The target is a PqqD family protein from Halieaceae, and the sequence used here may be just one domain of it.

Target sequence: MDLDQLISLSPKVISQEIAGETVILDLQSECYFGLDAVGSRIWQLIREDASLRTIRDTLLEEYEVEEAQLLSDLEALLADARQRGLITLHRAPHTTDQTHN

The site has two adjoining parts. One is a set of strands running from Ile14 to Leu35, with an exposed backbone edge at Tyr32 and Gly34. The other is a helical surface where Val38, Ile42, Leu70 and Leu77 lie near the acidic stretch Glu61, Glu62, Tyr63, Glu64. The structures below are all computer models, so read every effect on binding as a prediction rather than a measurement.

The starting design is a 65-residue minibinder: RPYYKLRPIEFIADLKKDFKEIAPGVWEVVQDLGSEEIGRIRLTLTITENEDGSEEPSMEVVPLN

Its N-terminal loop lies across the target's helices, its first strand pairs with the exposed edge, and its later strands cover the target's Ile18, Val23 and Leu25. Each mutant is built on the current lead and compared with it.

We begin with Glu10→Gln in the binder's first strand, where the glutamate makes a backbone hydrogen bond with the target's Gly34. Predicted affinity is higher, and this mutant becomes the current lead. Glutamine makes the same bond, so the contacts don't explain the gain. Removing a negative charge near an acidic target might help, but that is only a guess.

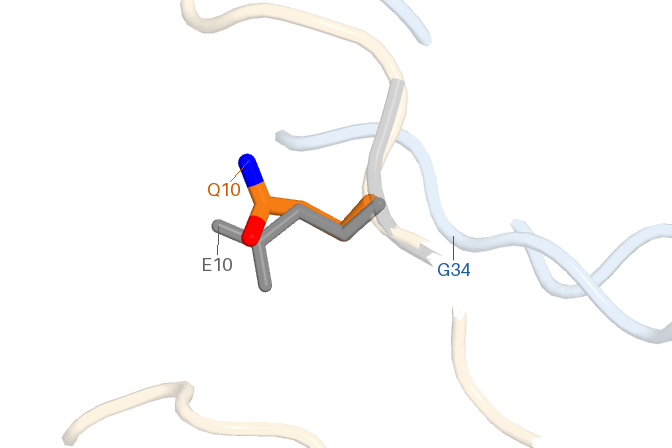
Glu10→Gln beside the target's Gly34, with the old side chain in gray, the new one in orange and target residues in blue. Each close-up shows one of several predicted models, with close polar atoms joined by dashes; a bond that most other predictions lack is treated as absent in the text.

At the binder's N-terminus, Arg1→Asp replaces a residue that rests against the target's Tyr63 and Glu64 and hydrogen-bonds to the Tyr63 backbone. Predicted affinity is about the same, so the lead stands. Aspartate only grazes the target's Glu62 and Tyr63. Since even a charge reversal is tolerated, the arginine's contacts are probably worth little, as is common at a flexible chain end.

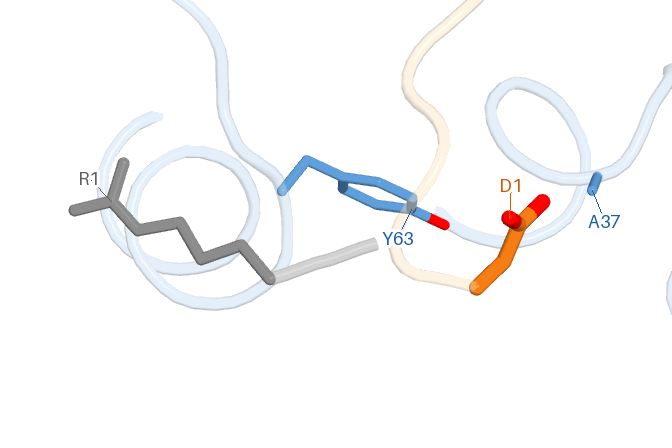
Arg1→Asp near the target's Ala37 and Tyr63, with the old binder overlaid on the new pose.

Arg1→Lys keeps the positive charge at that spot beside the target's Tyr63 and Glu64. There is no real change in predicted affinity, and arginine stays. Lysine lies along target residues 62 to 64 and hydrogen-bonds to the backbone of Glu61, apparently trading one loose arrangement for another.

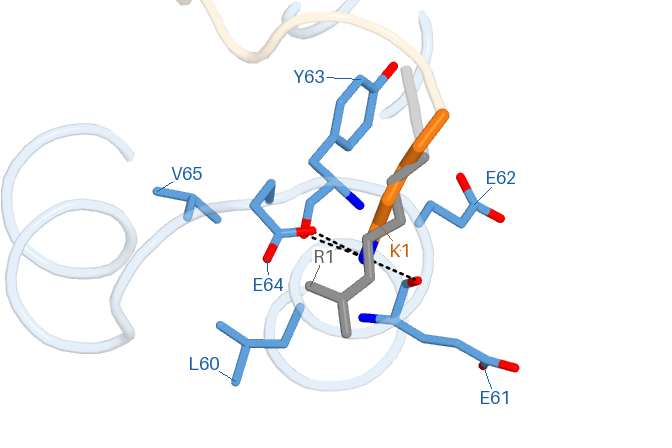
Arg1→Lys alongside the target stretch from Leu60 to Val65.

Leu15→Ser changes a binder loop residue just past the first strand, which leans on the target's Glu30 and shares a backbone hydrogen bond with it. This mutant has lower predicted affinity and is dropped. Serine keeps that bond, adds another to the Glu30 backbone and touches the target's Tyr32, while the binder's Ile38 and Met59 shift their contacts. A polar group here may cost more to pull out of water than its new hydrogen bond repays.

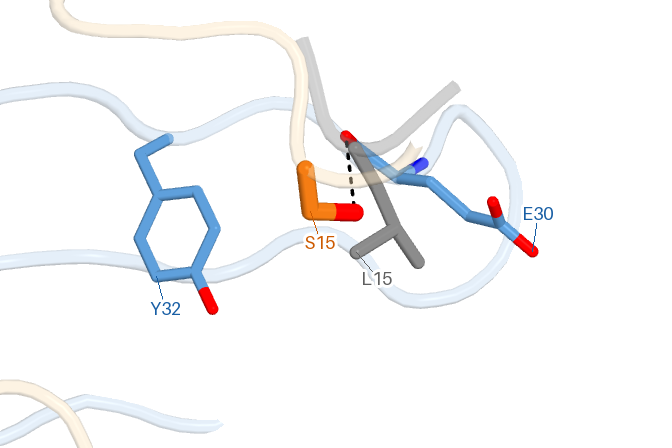
Leu15→Ser with the target's Glu30 and Tyr32.

In the binder's fourth strand, Leu43 sits against the target's Tyr32. With Leu43→Tyr, predicted affinity is lower, so leucine is kept. The tyrosine reaches the target's Val23 as well as Tyr32, but touching more does not mean fitting better. A rigid ring with a polar tip probably suits this hydrophobic spot less well than leucine does.

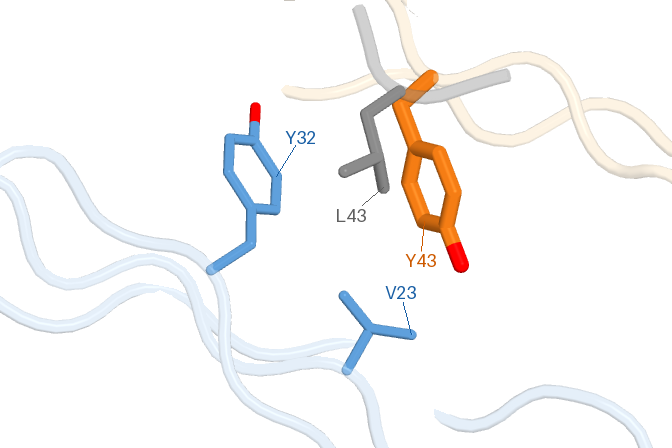
Leu43→Tyr against the target's Val23 and Tyr32.

Tyr3→Trp enlarges a residue in the binder's N-terminal loop that only brushes the target's Val38 and Tyr63. The result is lower predicted affinity, and the lead is unchanged. Tryptophan contacts the target's Val38, Tyr63, Val65 and Leu70 and hydrogen-bonds to Asp73, which looks attractive until you notice that the binder's Tyr4 uses those same residues in the starting design. Both Pro2 and Tyr4 of the binder lose contact with the target's Tyr63. The likely problem is that the new ring competes with its neighbor and rearranges the loop.

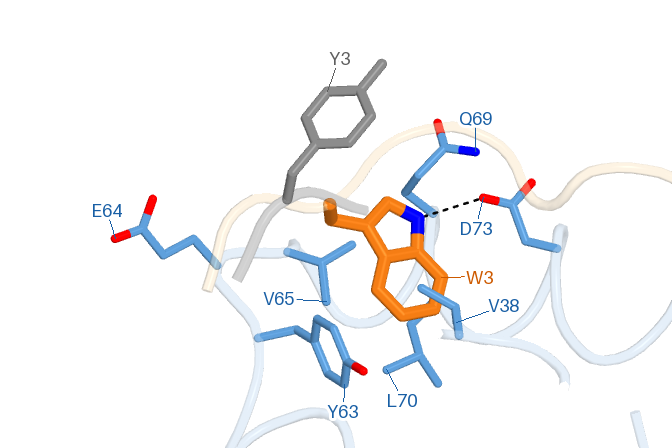
Tyr3→Trp among the target's Val38, Tyr63, Val65, Leu70 and Asp73, with the old binder overlaid on the new pose.

Asp14→Arg reverses a charge at the end of the binder's first strand, where the aspartate touches the target's Cys31. Predicted affinity comes out lower, and aspartate remains. Arginine touches the same cysteine and forms no salt bridge, even with the target's Glu30 close by. The contacts offer no clear cause for the loss, but nearby acid evidently does not guarantee a reward for positive charge.

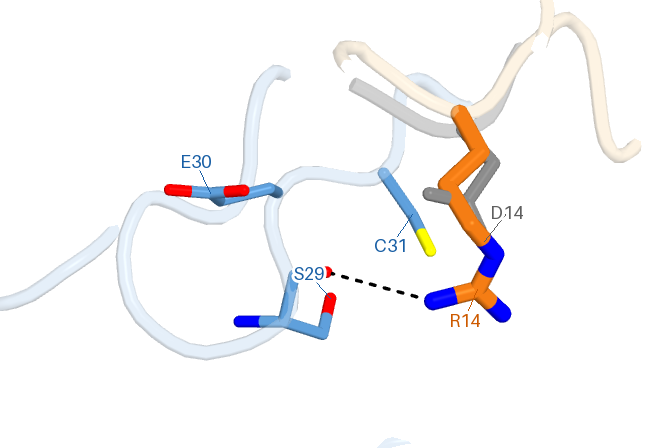
Asp14→Arg near the target's Ser29, Glu30 and Cys31.

Back in the binder's N-terminal loop, Pro2→Arg replaces a proline that lies against the target's Tyr63. Predicted affinity is higher, so the current lead now carries Arg2 and Gln10. The arginine keeps the Tyr63 contact, adds a hydrogen bond to it and forms a salt bridge with the target's Glu62. Its backbone also bonds to the target's Glu62 and Glu64, and the binder's Arg1 picks up bonds to the backbone of Leu60 and Val65. Proline has no backbone NH to donate, so replacing it plausibly lets the loop pair with this stretch. One substitution cannot separate that effect from the added charge.

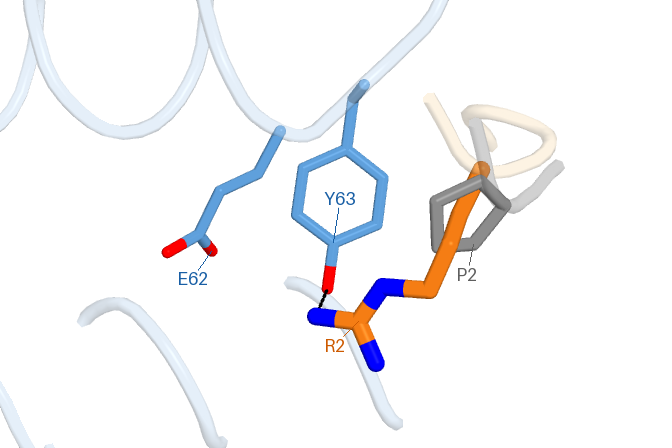
Pro2→Arg with the target's Glu62 and Tyr63.

Gln10→Glu restores the binder's original residue at the position whose backbone bonds to the target's Gly34. Predicted affinity is essentially unchanged, and the lead keeps glutamine. The backbone bond persists, and the binder's Leu6 gains a contact with the target's Ile42. The earlier advantage of glutamine therefore either depends on the rest of the sequence or is less secure than it first looked.

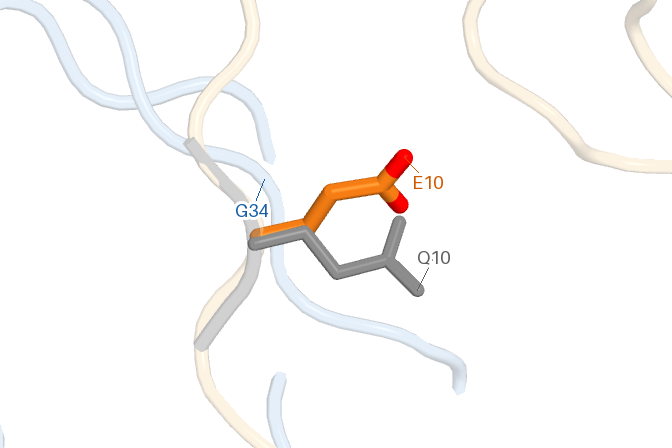
Gln10→Glu beside the target's Gly34.

Ala13→Gly removes a methyl group from the binder's first strand, where alanine both touches the target's Tyr32 and pairs with its backbone. Predicted affinity is much higher, and Gly13 joins Arg2 and Gln10 in the current lead. The backbone bond survives, and the binder's Asp18 now hydrogen-bonds to Tyr32, although a few contacts go, including that of the binder's Met59 with the same ring. My reading is that the methyl crowds the tyrosine, and removing it lets the ring settle among other binder side chains. Glycine often favors this kind of fit opposite an aromatic residue in a sheet.

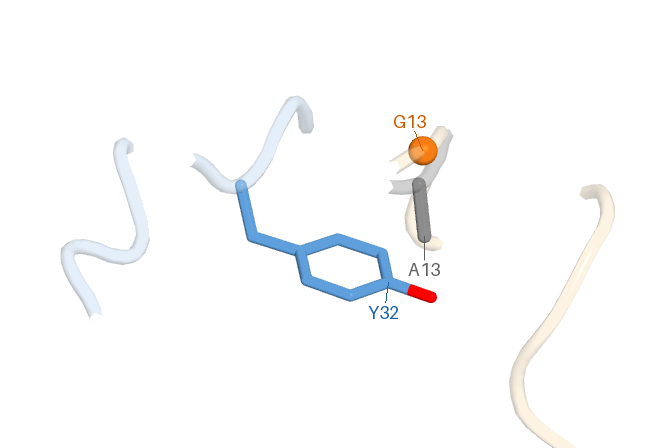
Ala13→Gly next to the target's Tyr32.

Leu43→Gln puts an amide in place of the binder leucine that, in this lead, touches both Val23 and Tyr32 of the target. The mutant is rejected, with much lower predicted affinity. Glutamine retains the Tyr32 contact but loses Val23 and makes no hydrogen bond to the target in return. Together with the tyrosine result, this suggests that the position needs a nonpolar side chain of about leucine's size.

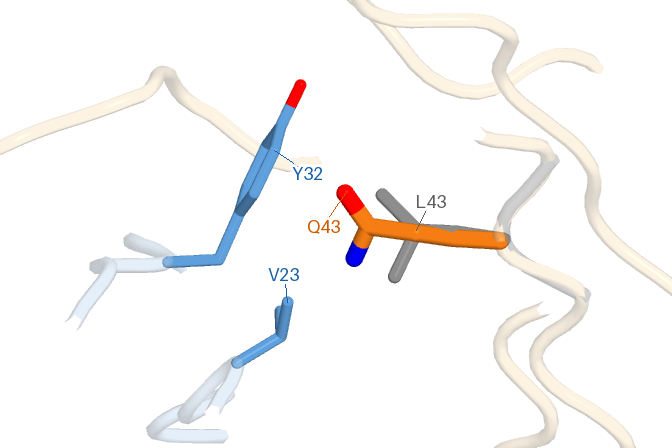
Leu43→Gln by the target's Val23 and Tyr32.

Gly13→Val places a branched side chain where the binder has only a backbone bond to the target's Tyr32. Predicted affinity is far lower, so glycine stays. Valine keeps the bond and presses on the ring, and the binder's Met59 regains its contact there, but the binder's Asp18 and Gln31 both lose their hydrogen bonds to Tyr32. Glycine outperforms both alanine and valine, which supports the idea that the tyrosine needs this space.

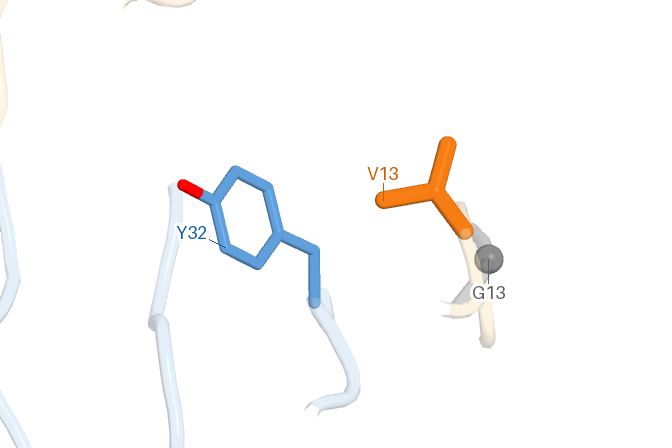
Gly13→Val next to the target's Tyr32.

Ile38→Leu reshapes a binder loop residue resting on the target's Ile18, Ala19 and Glu21. Predicted affinity holds steady, and isoleucine is retained. Leucine still covers Ile18 and Ala19 while losing Glu21. The hydrophobic contact seems to matter more here than the exact branching.

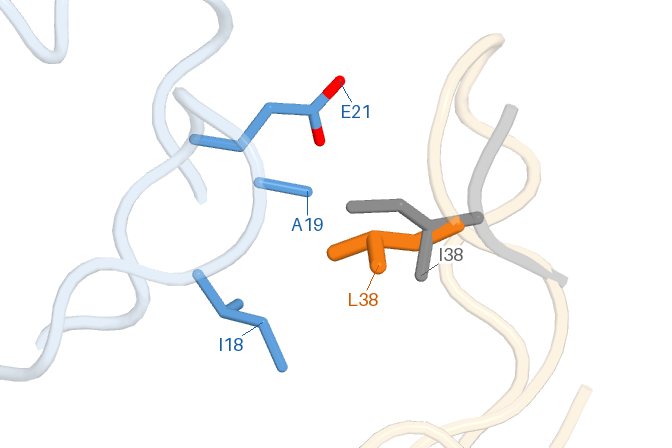
Ile38→Leu over the target's Ile18, Ala19 and Glu21.

Arg1→Asn revisits the binder's N-terminus, where arginine now lies along target residues 61 to 64 and hydrogen-bonds to the backbone of Leu60, Tyr63 and Val65. Predicted affinity barely moves, leaving the lead as it is. Asparagine touches only the target's Tyr63 and Glu64, and those hydrogen bonds are gone. With aspartate and lysine also tolerated, this position appears to contribute little, however well connected it looks.

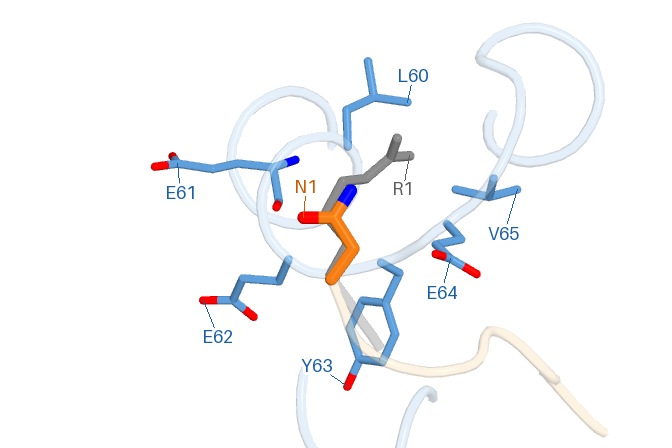
Arg1→Asn alongside the target stretch from Leu60 to Val65.

Leu15→Ala trims the binder leucine that now touches the target's Leu25 and Glu30 and bonds to the Glu30 backbone. Predicted affinity is comparable, and the lead keeps leucine. Alanine preserves the backbone bond and contacts the target's Glu30 and Tyr32, giving up Leu25. Bulk seems dispensable, so serine's earlier loss may reflect its polarity more than its size, although the two were tested in different leads.

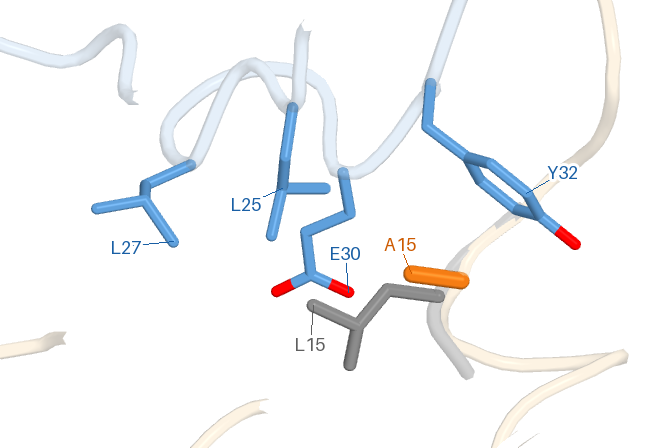
Leu15→Ala among the target's Leu25, Leu27, Glu30 and Tyr32.

Ser35→Lys alters a binder loop residue that hydrogen-bonds to the target's Glu21. The effect on predicted affinity is negligible, and serine stays. Lysine forms a salt bridge with Glu21, while the binder's Ile38 loses contact with that glutamate and its Leu43 with the target's Val23. Those losses may offset the gain, or a surface salt bridge may simply be worth no more than the bond it replaces.

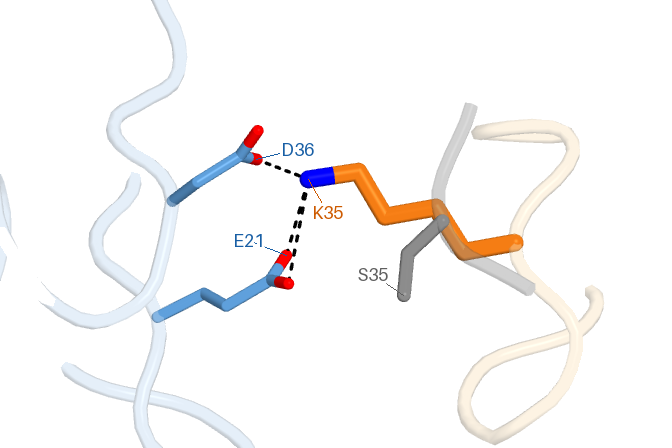
Ser35→Lys near the target's Glu21 and Asp36.

The best design overall carries Pro2→Arg, Glu10→Gln and Ala13→Gly. Its predicted affinity is much higher than that of the starting design, and its interface is modeled with confidence.

Final sequence: RRYYKLRPIQFIGDLKKDFKEIAPGVWEVVQDLGSEEIGRIRLTLTITENEDGSEEPSMEVVPLN

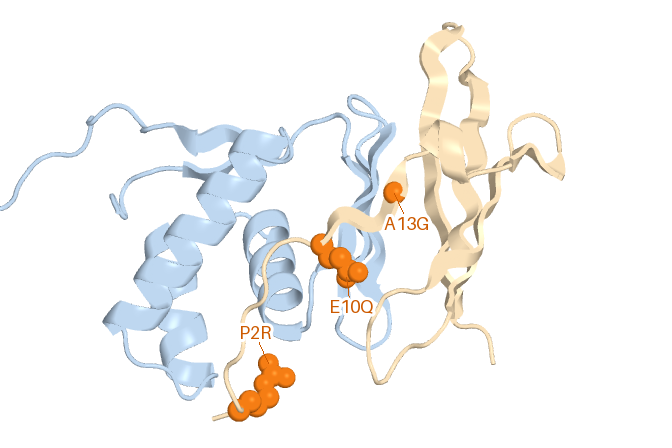
The final complex, with the target in pale blue, the binder in pale orange and the side chains that differ from the start as orange spheres.

For this target, the predictions favor a binder strand that pairs with the backbone at Gly34, Tyr32 and Glu30 while leaving room for the Tyr32 ring. That means glycine at binder position 13, with Asp18 and Gln31 available to hydrogen-bond to the tyrosine and a leucine at 43 covering it and the target's Val23. Binder position 15 appears to prefer a nonpolar residue, large or small, and 38 accepts isoleucine or leucine. Arginine is favored over proline at position 2, perhaps for its backbone bonds, since its salt bridge is absent from the final model. Binder positions 1 and 35 tolerate the substitutions tried, and the preference for glutamine at 10 is uncertain.

The models also place the binder's Tyr4, Leu6 and Ile9 on the target's helices, Phe11 and Ile12 along the paired strand, and Leu45, Pro57, Met59, Val61 and Pro63 over the target's strands. These largely hydrophobic contacts look worth preserving, though none was substituted. The predictions argue against alanine or valine at binder position 13, tyrosine or glutamine at 43, serine at 15, arginine at 14, and a tryptophan at 3 that competes for surface the binder already occupies.